Student: The target is the copper chaperone PCu(A)C from Pseudoalteromonas: MIAKYIMLSSSLFFTTFAFSNQNHEHASAGAQKHHHSETYVSIDDAKIRAFLPAAKSTAAYFTLENKKDTKLTLVKATISGLGRVEIHEHVHHNGMMKMQQVDKLVIKAKTQVKFQPGGYHLMAFEPKSALTTGEKRKLTLHFANGEQAFTQIHVVSLKDSFKKVKNAHHHHEE

The starting design is an 80-residue minibinder: MERFLEKLTLEEGVEFPSEKKIAYYLHGFLEEKEDGIRITPKALEYANNSELSGLYKVLKEYFGVSEEQFRELVREAERQ

Predicted structure:
Amino acid sequence: MIAKYIMLSSSLFFTTFAFSNQNHEHASAGAQKHHHSETYVSIDDAKIRAFLPAAKSTAAYFTLENKKDTKLTLVKATISGLGRVEIHEHVHHNGMMKMQQVDKLVIKAKTQVKFQPGGYHLMAFEPKSALTTGEKRKLTLHFANGEQAFTQIHVVSLKDSFKKVKNAHHHHEE
Amino acid sequence: MERFLEKLTLEEGVEFPSEKKIAYYLHGFLEEKEDGIRITPKALEYANNSELSGLYKVLKEYFGVSEEQFRELVREAERQ
């Protein structure tokens, strides 16, 4: 599995926060900072599963792209309102399936890593309040070089996804 | 050629999974899609009958998934 990564500079964060030129008065002065520099690192399709009743953990997924010419090493992740977040990998070894924690993840220059079921994912613990479907939280990724990236992560529900399956019957799709 | 699903025997003697295994199954084998939920093809590549039986027990218990619905989820995963 090839690791994939995020770079951040303060200018990327500033541009993210000021993406809109919804100025108070129609002023279209170039208040937007160079959106193109924000493409050095991206976090896409970020989702976290609502906790099942009595469950002590849940999982989060996203696609992480390193567009830099240098590698990045992911060392920490946080999600607002959750007390602990760990980087994990699903492995299958000698007929045994397990999740194991990963201390750091190297993302080569010009590559991406997809955090997805059966691969890398975040495990999240200790919610300060219930995660409600449709809610957004802040996901922050921290890299060994001190840089960070953030995005909105959306709360989804396994229960809701299974309701859709129960209503679907015998469709033939290509 | 013979599909994996046609050989799948859901084992009633499999113990209900521990909390750790439940998390592993739910977060390692299931992927949300716009129109529902899928079992990942990677789960089929790695999981044996015992593990798939354990997944079925979890889905039945927590989400009311019938055996027929579970087999359809597996069929969809095979087609990917």

Where do they meet?

Tutor: All the structures and binding effects here are computed predictions, not laboratory measurements. The binder's second helix lies against the target's strands, with binder H27 reaching target R49, T58, A59, Y61 and M123. Binder L30, I37, L59, F63 and V65 gather around F162 on a target helix.

Student: Is Y24M with L30I deleterious to binding?

Tutor: Yes, it is predicted to be severely deleterious. Binder Y24 touches target H90, M97 and K98, while binder L30 meets target F162 and hydrogen-bonds through its backbone to R49. The variant has no reliable pose, and neither change can be blamed alone.

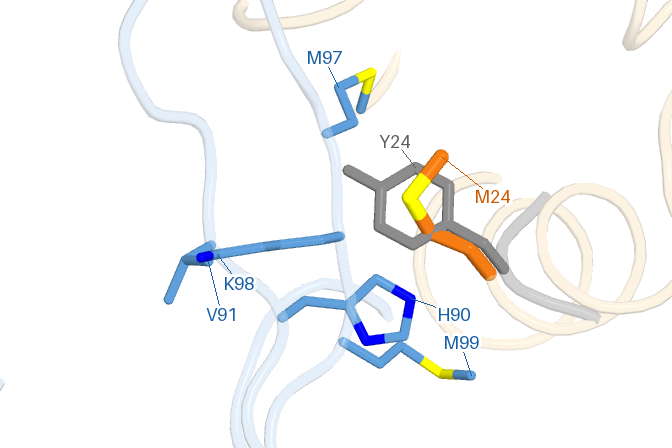
Y24M, old side chain gray and new orange, with target H90, M97, K98 and M99 in blue. Only one of the repeated predictions is pictured each time, with dashes for its possible hydrogen bonds; some don't hold up in repeat predictions, and the text doesn't count them.

Student: How would E32Q with I37F change the interaction?

Tutor: It would greatly weaken predicted binding. On the binder's strands, E32 forms a salt bridge with target R49, and I37 rests against target S161, F162 and V165. Lost charge or added bulk could be responsible, but no dependable complex emerges to tell us.

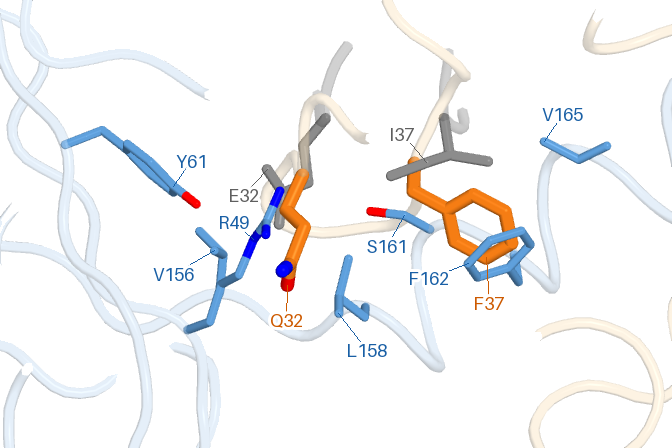
E32Q and I37F with target R49, L158, S161, F162 and V165.

Student: Does the G28L variant retain less affinity than the incumbent, our best design so far?

Tutor: Yes, it is predicted to retain less. Binder G28, in the second helix, shares a backbone hydrogen bond with target G118. Leucine touches target H90 and M97 instead, while binder Y24 loses target K98 and binder F29 loses target M97. The bulk probably displaces its neighbours.

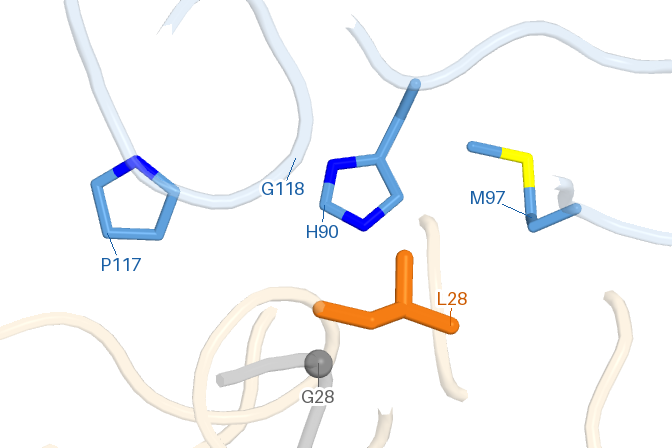
G28L with target H90, M97, P117 and G118.

Student: Estimate whether E51I improves, impairs or maintains binding.

Tutor: It likely impairs binding severely, leaving no credible modelled pose. Binder E51, in the fourth helix, only grazes target M97, so its contacts don't explain the loss.

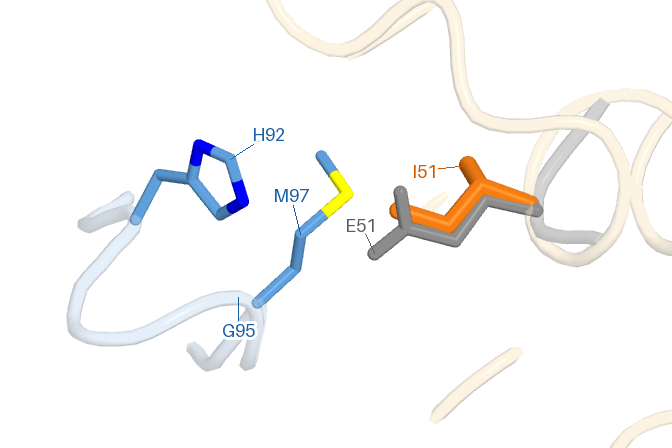
E51I with target H92, G95 and M97.

Student: Is the I37L variant predicted to bind more strongly?

Tutor: No, it is predicted to bind more weakly. Leucine keeps target S161 and F162 but loses V165, and binder L59 and F63 both come away from target F162. Moving the side chain's branch point seems to unsettle the hydrophobic cluster.

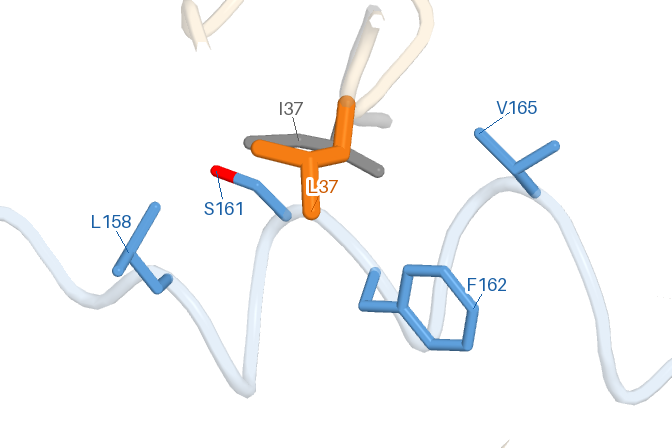
I37L with target L158, S161, F162 and V165.

Student: Is L30F deleterious to binding?

Tutor: Yes, strongly so in the prediction. Leucine on the binder's first strand bridges target R49 and F162, whereas the phenylalanine variant finds no convincing placement. The ring may be too large for that space.

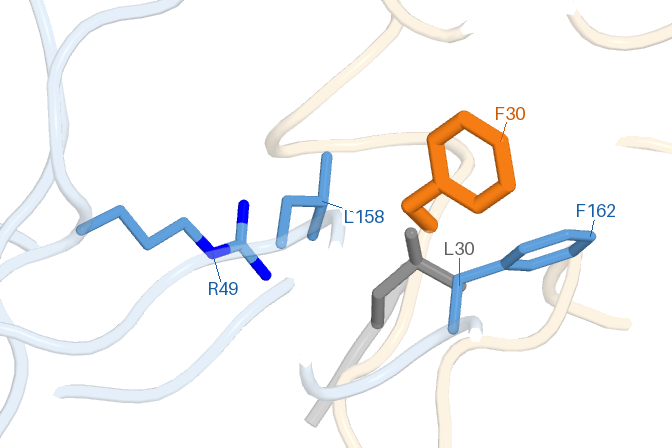
L30F with target R49, L158 and F162.

Student: How would H27N change the interaction?

Tutor: It is expected to weaken it sharply. Binder H27 hydrogen-bonds to target R49 and Y61 and nestles against T58, A59 and M123. With asparagine, the pose becomes uncertain. An amide can still hydrogen-bond, but probably cannot reproduce the ring's fit.

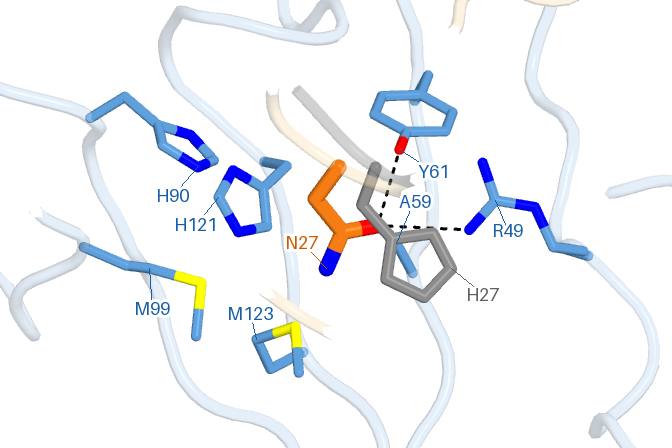
H27N with target R49, A59, Y61 and M123.

Student: Does H27D with L30I retain less affinity than the incumbent?

Tutor: Yes, its computed affinity is lower. Binder D27 forms a salt bridge with target R49, a backbone bond with G118 and a contact with H121, but gives up the histidine's packing. Binder I30 keeps the backbone bond to target R49 and loses F162. The new charge pair apparently cannot offset these losses, though the two changes' effects aren't separable.

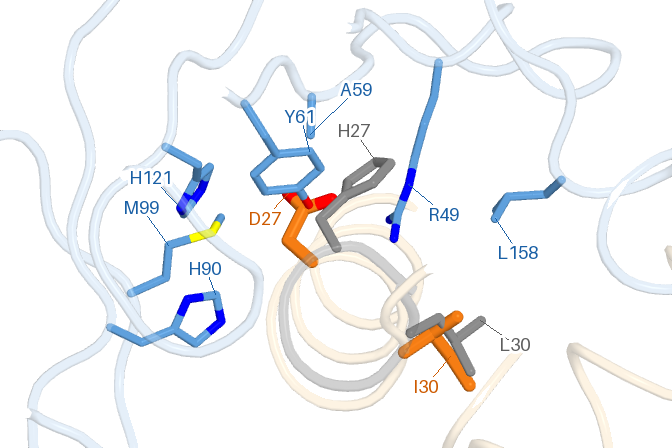
H27D and L30I with target R49, Y61, H121 and L158.

Student: Estimate what F29W with A47D does to binding.

Tutor: It impairs predicted binding. Either ring at binder position 29 leans on target M97, and binder loop position 47 has no lasting contact before or after. Binder Y46 even gains target G95, so the contacts leave this decline unexplained.

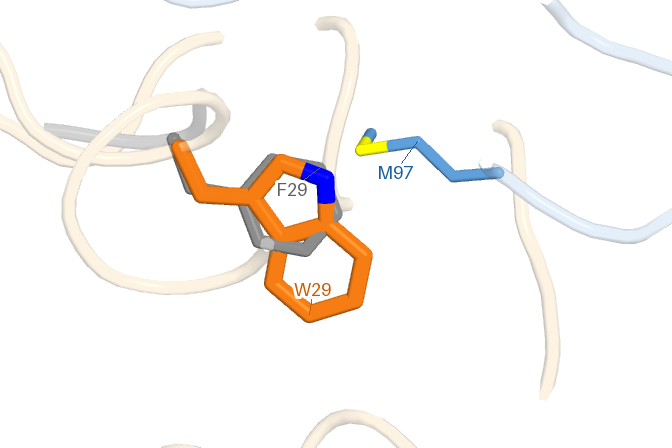
F29W with target M97.

Student: Is the E51R variant predicted to bind more strongly?

Tutor: No, the prediction is comparable, so the incumbent stays. A faint contact with target M97 becomes a faint one with M96. Since charge reversal is tolerated and isoleucine is not, this position may prefer a long, polar, helix-friendly side chain.

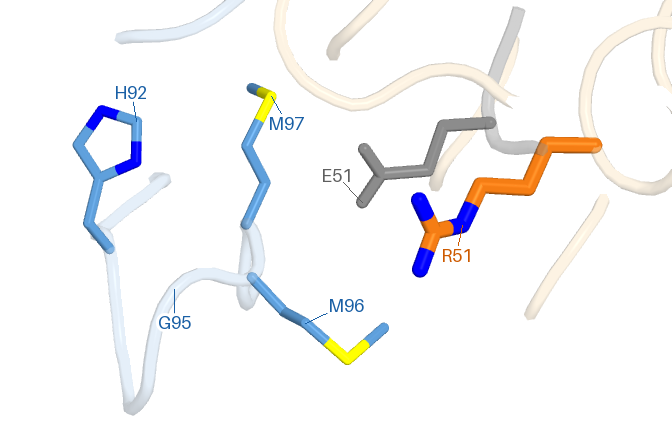
E51R with target H92, G95, M96 and M97.

Student: Is E19D deleterious to binding?

Tutor: No, it is modelled as neutral, and isn't kept. Binder E19, in the second helix, brushes target A54, A55 and K56. The shorter aspartate makes no sustained contact, suggesting that this edge contributes little.

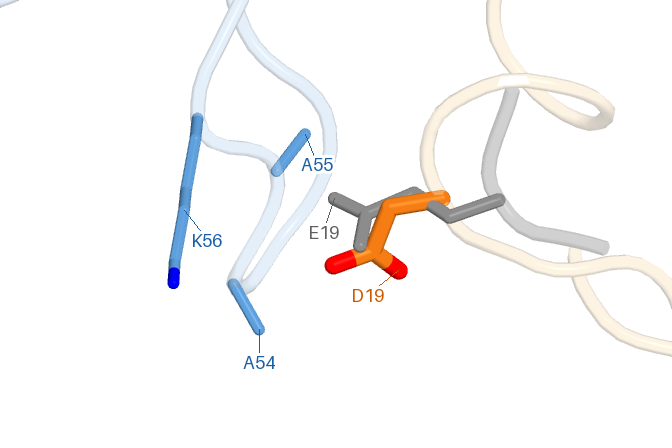
E19D with target A54, A55 and K56.

Student: How would E19D with E78R change the interaction?

Tutor: It likely wouldn't change it, according to the prediction. Binder D19 again loses those glancing contacts, and position 78, in the binder's fifth helix, doesn't engage the target with either charge. Neither change carries forward.

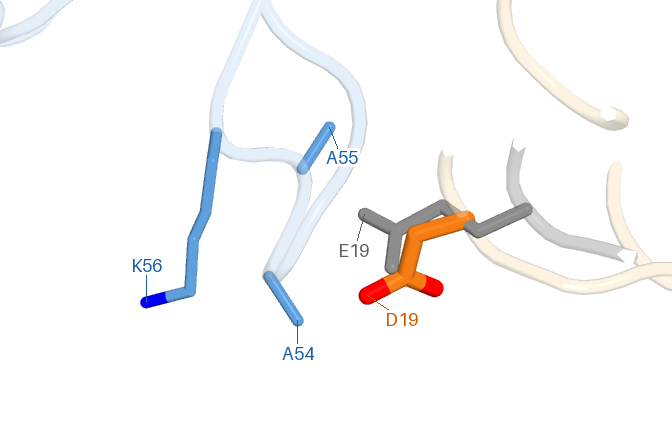
E19D, from the paired variant, with target A54, A55 and K56.

Student: Does L59F with Q69I retain less affinity than the incumbent?

Tutor: Yes, it is predicted to retain far less, with no trustworthy pose. Binder L59, in the fourth helix, presses on target F162, while binder Q69, in the fifth, skims target K166. Crowding around target F162 is plausible, but either change could be responsible.

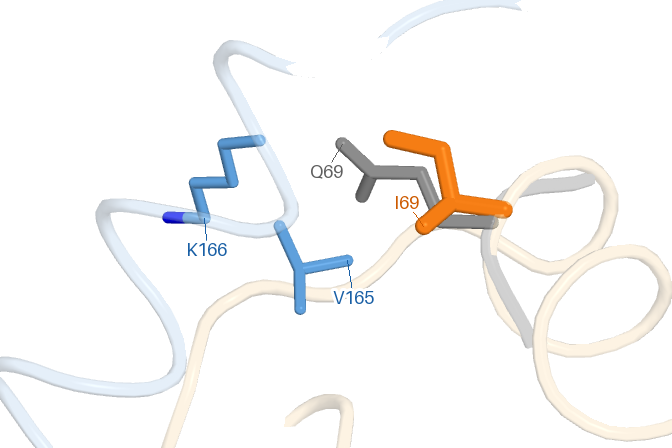
Q69I with target V165 and K166.

Student: Estimate whether Y46Q improves, impairs or maintains binding.

Tutor: It likely improves binding in the model, and becomes the incumbent. Binder Y46, in the third helix, rests on target H92. Glutamine preserves that contact and adds a hydrogen bond to it through the backbone. A slimmer, flexible side chain may allow a closer approach.

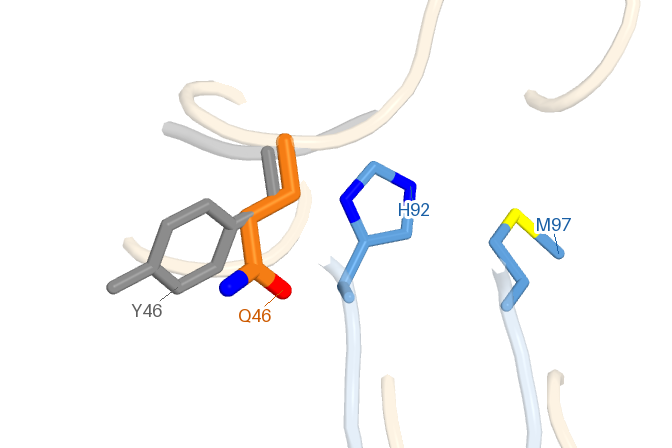
Y46Q with target H92 and M97.

Student: With Y46Q in place, is Y24M with I37A predicted to bind more strongly?

Tutor: Yes, predicted binding is stronger, and both changes are kept. In the incumbent, binder Y24 touches target H90, H92, M97 and K98; methionine leaves the histidines and adds target M99. Binder A37 retains the contacts with target S161 and F162 and gains a backbone-to-backbone hydrogen bond with S161. Binder L30 and E32 also pick up target L158, and binder Q46 reaches target M97, although binder E31 loses target P117.

Flexible methionine may suit this methionine-rich strand, and alanine may let the backbones approach. Neither earns the credit alone, especially as Y24M fares badly alongside L30I.

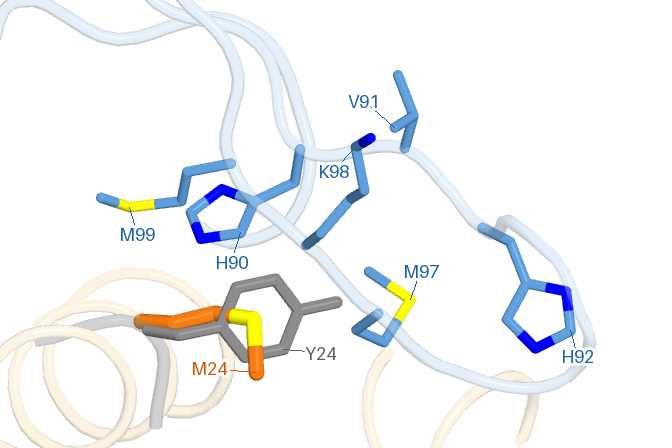
Y24M with target H90, H92, M97, K98 and M99.

Student: Is G28A with K42L deleterious to binding?

Tutor: Yes, it is predicted to be highly deleterious. Binder G28 and K42, the latter in the third helix, both hydrogen-bond to the backbone of target G118. Leucine cannot replace lysine's side-chain bond, and alanine may crowd the target loop. Without a settled pose, both explanations remain tentative.

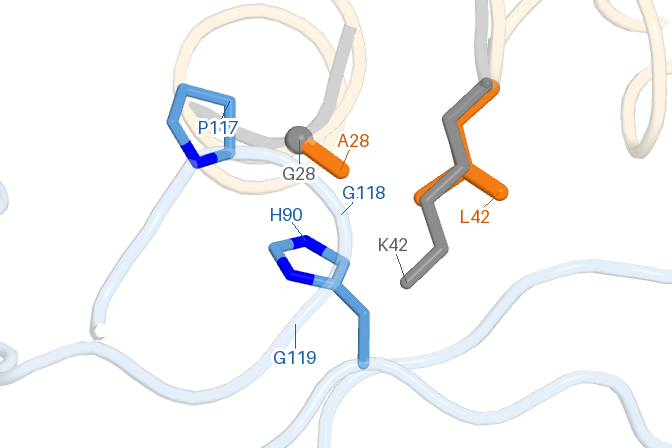
G28A and K42L with target H90, P117, G118 and G119.

Student: Which design comes out best overall?

Tutor: The one carrying Y24M, I37A and Y46Q, whose interface is confidently predicted: MERFLEKLTLEEGVEFPSEKKIAMYLHGFLEEKEDGARITPKALEQANNSELSGLYKVLKEYFGVSEEQFRELVREAERQ

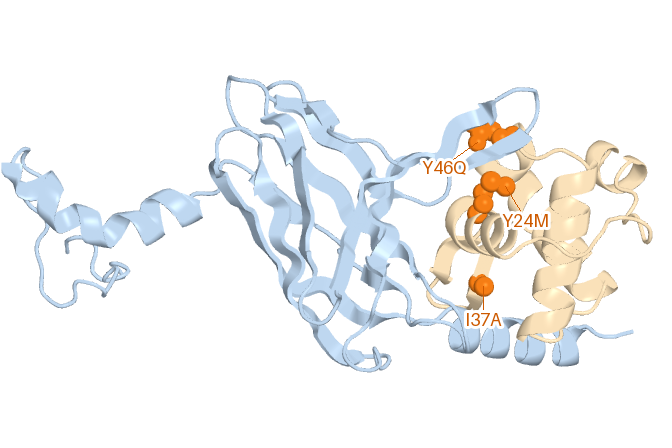
The final complex, target pale blue and binder pale orange, with Y24M, I37A and Y46Q as orange spheres.

Student: What does this target want from a binder?

Tutor: The predictions favor a polar network around target R49: histidine at binder position 27, backbone bonds from binder L26 and L30, and probably the acid at binder position 32. Target F162 takes a closely fitted hydrophobic cluster of binder L30, A37, L59, F63 and V65, while target G118 is held by binder G28 and K42. Along the target's H92 to M99 stretch, they favor binder Q46, and binder M24 when paired with A37.

On the binder, they disfavor leucine at 28 or 37, phenylalanine at 30, asparagine at 27, and isoleucine at 51, where a long polar residue of either charge serves. Positions 19 and 78 appear tolerant of the changes tried, but offer no predicted gain.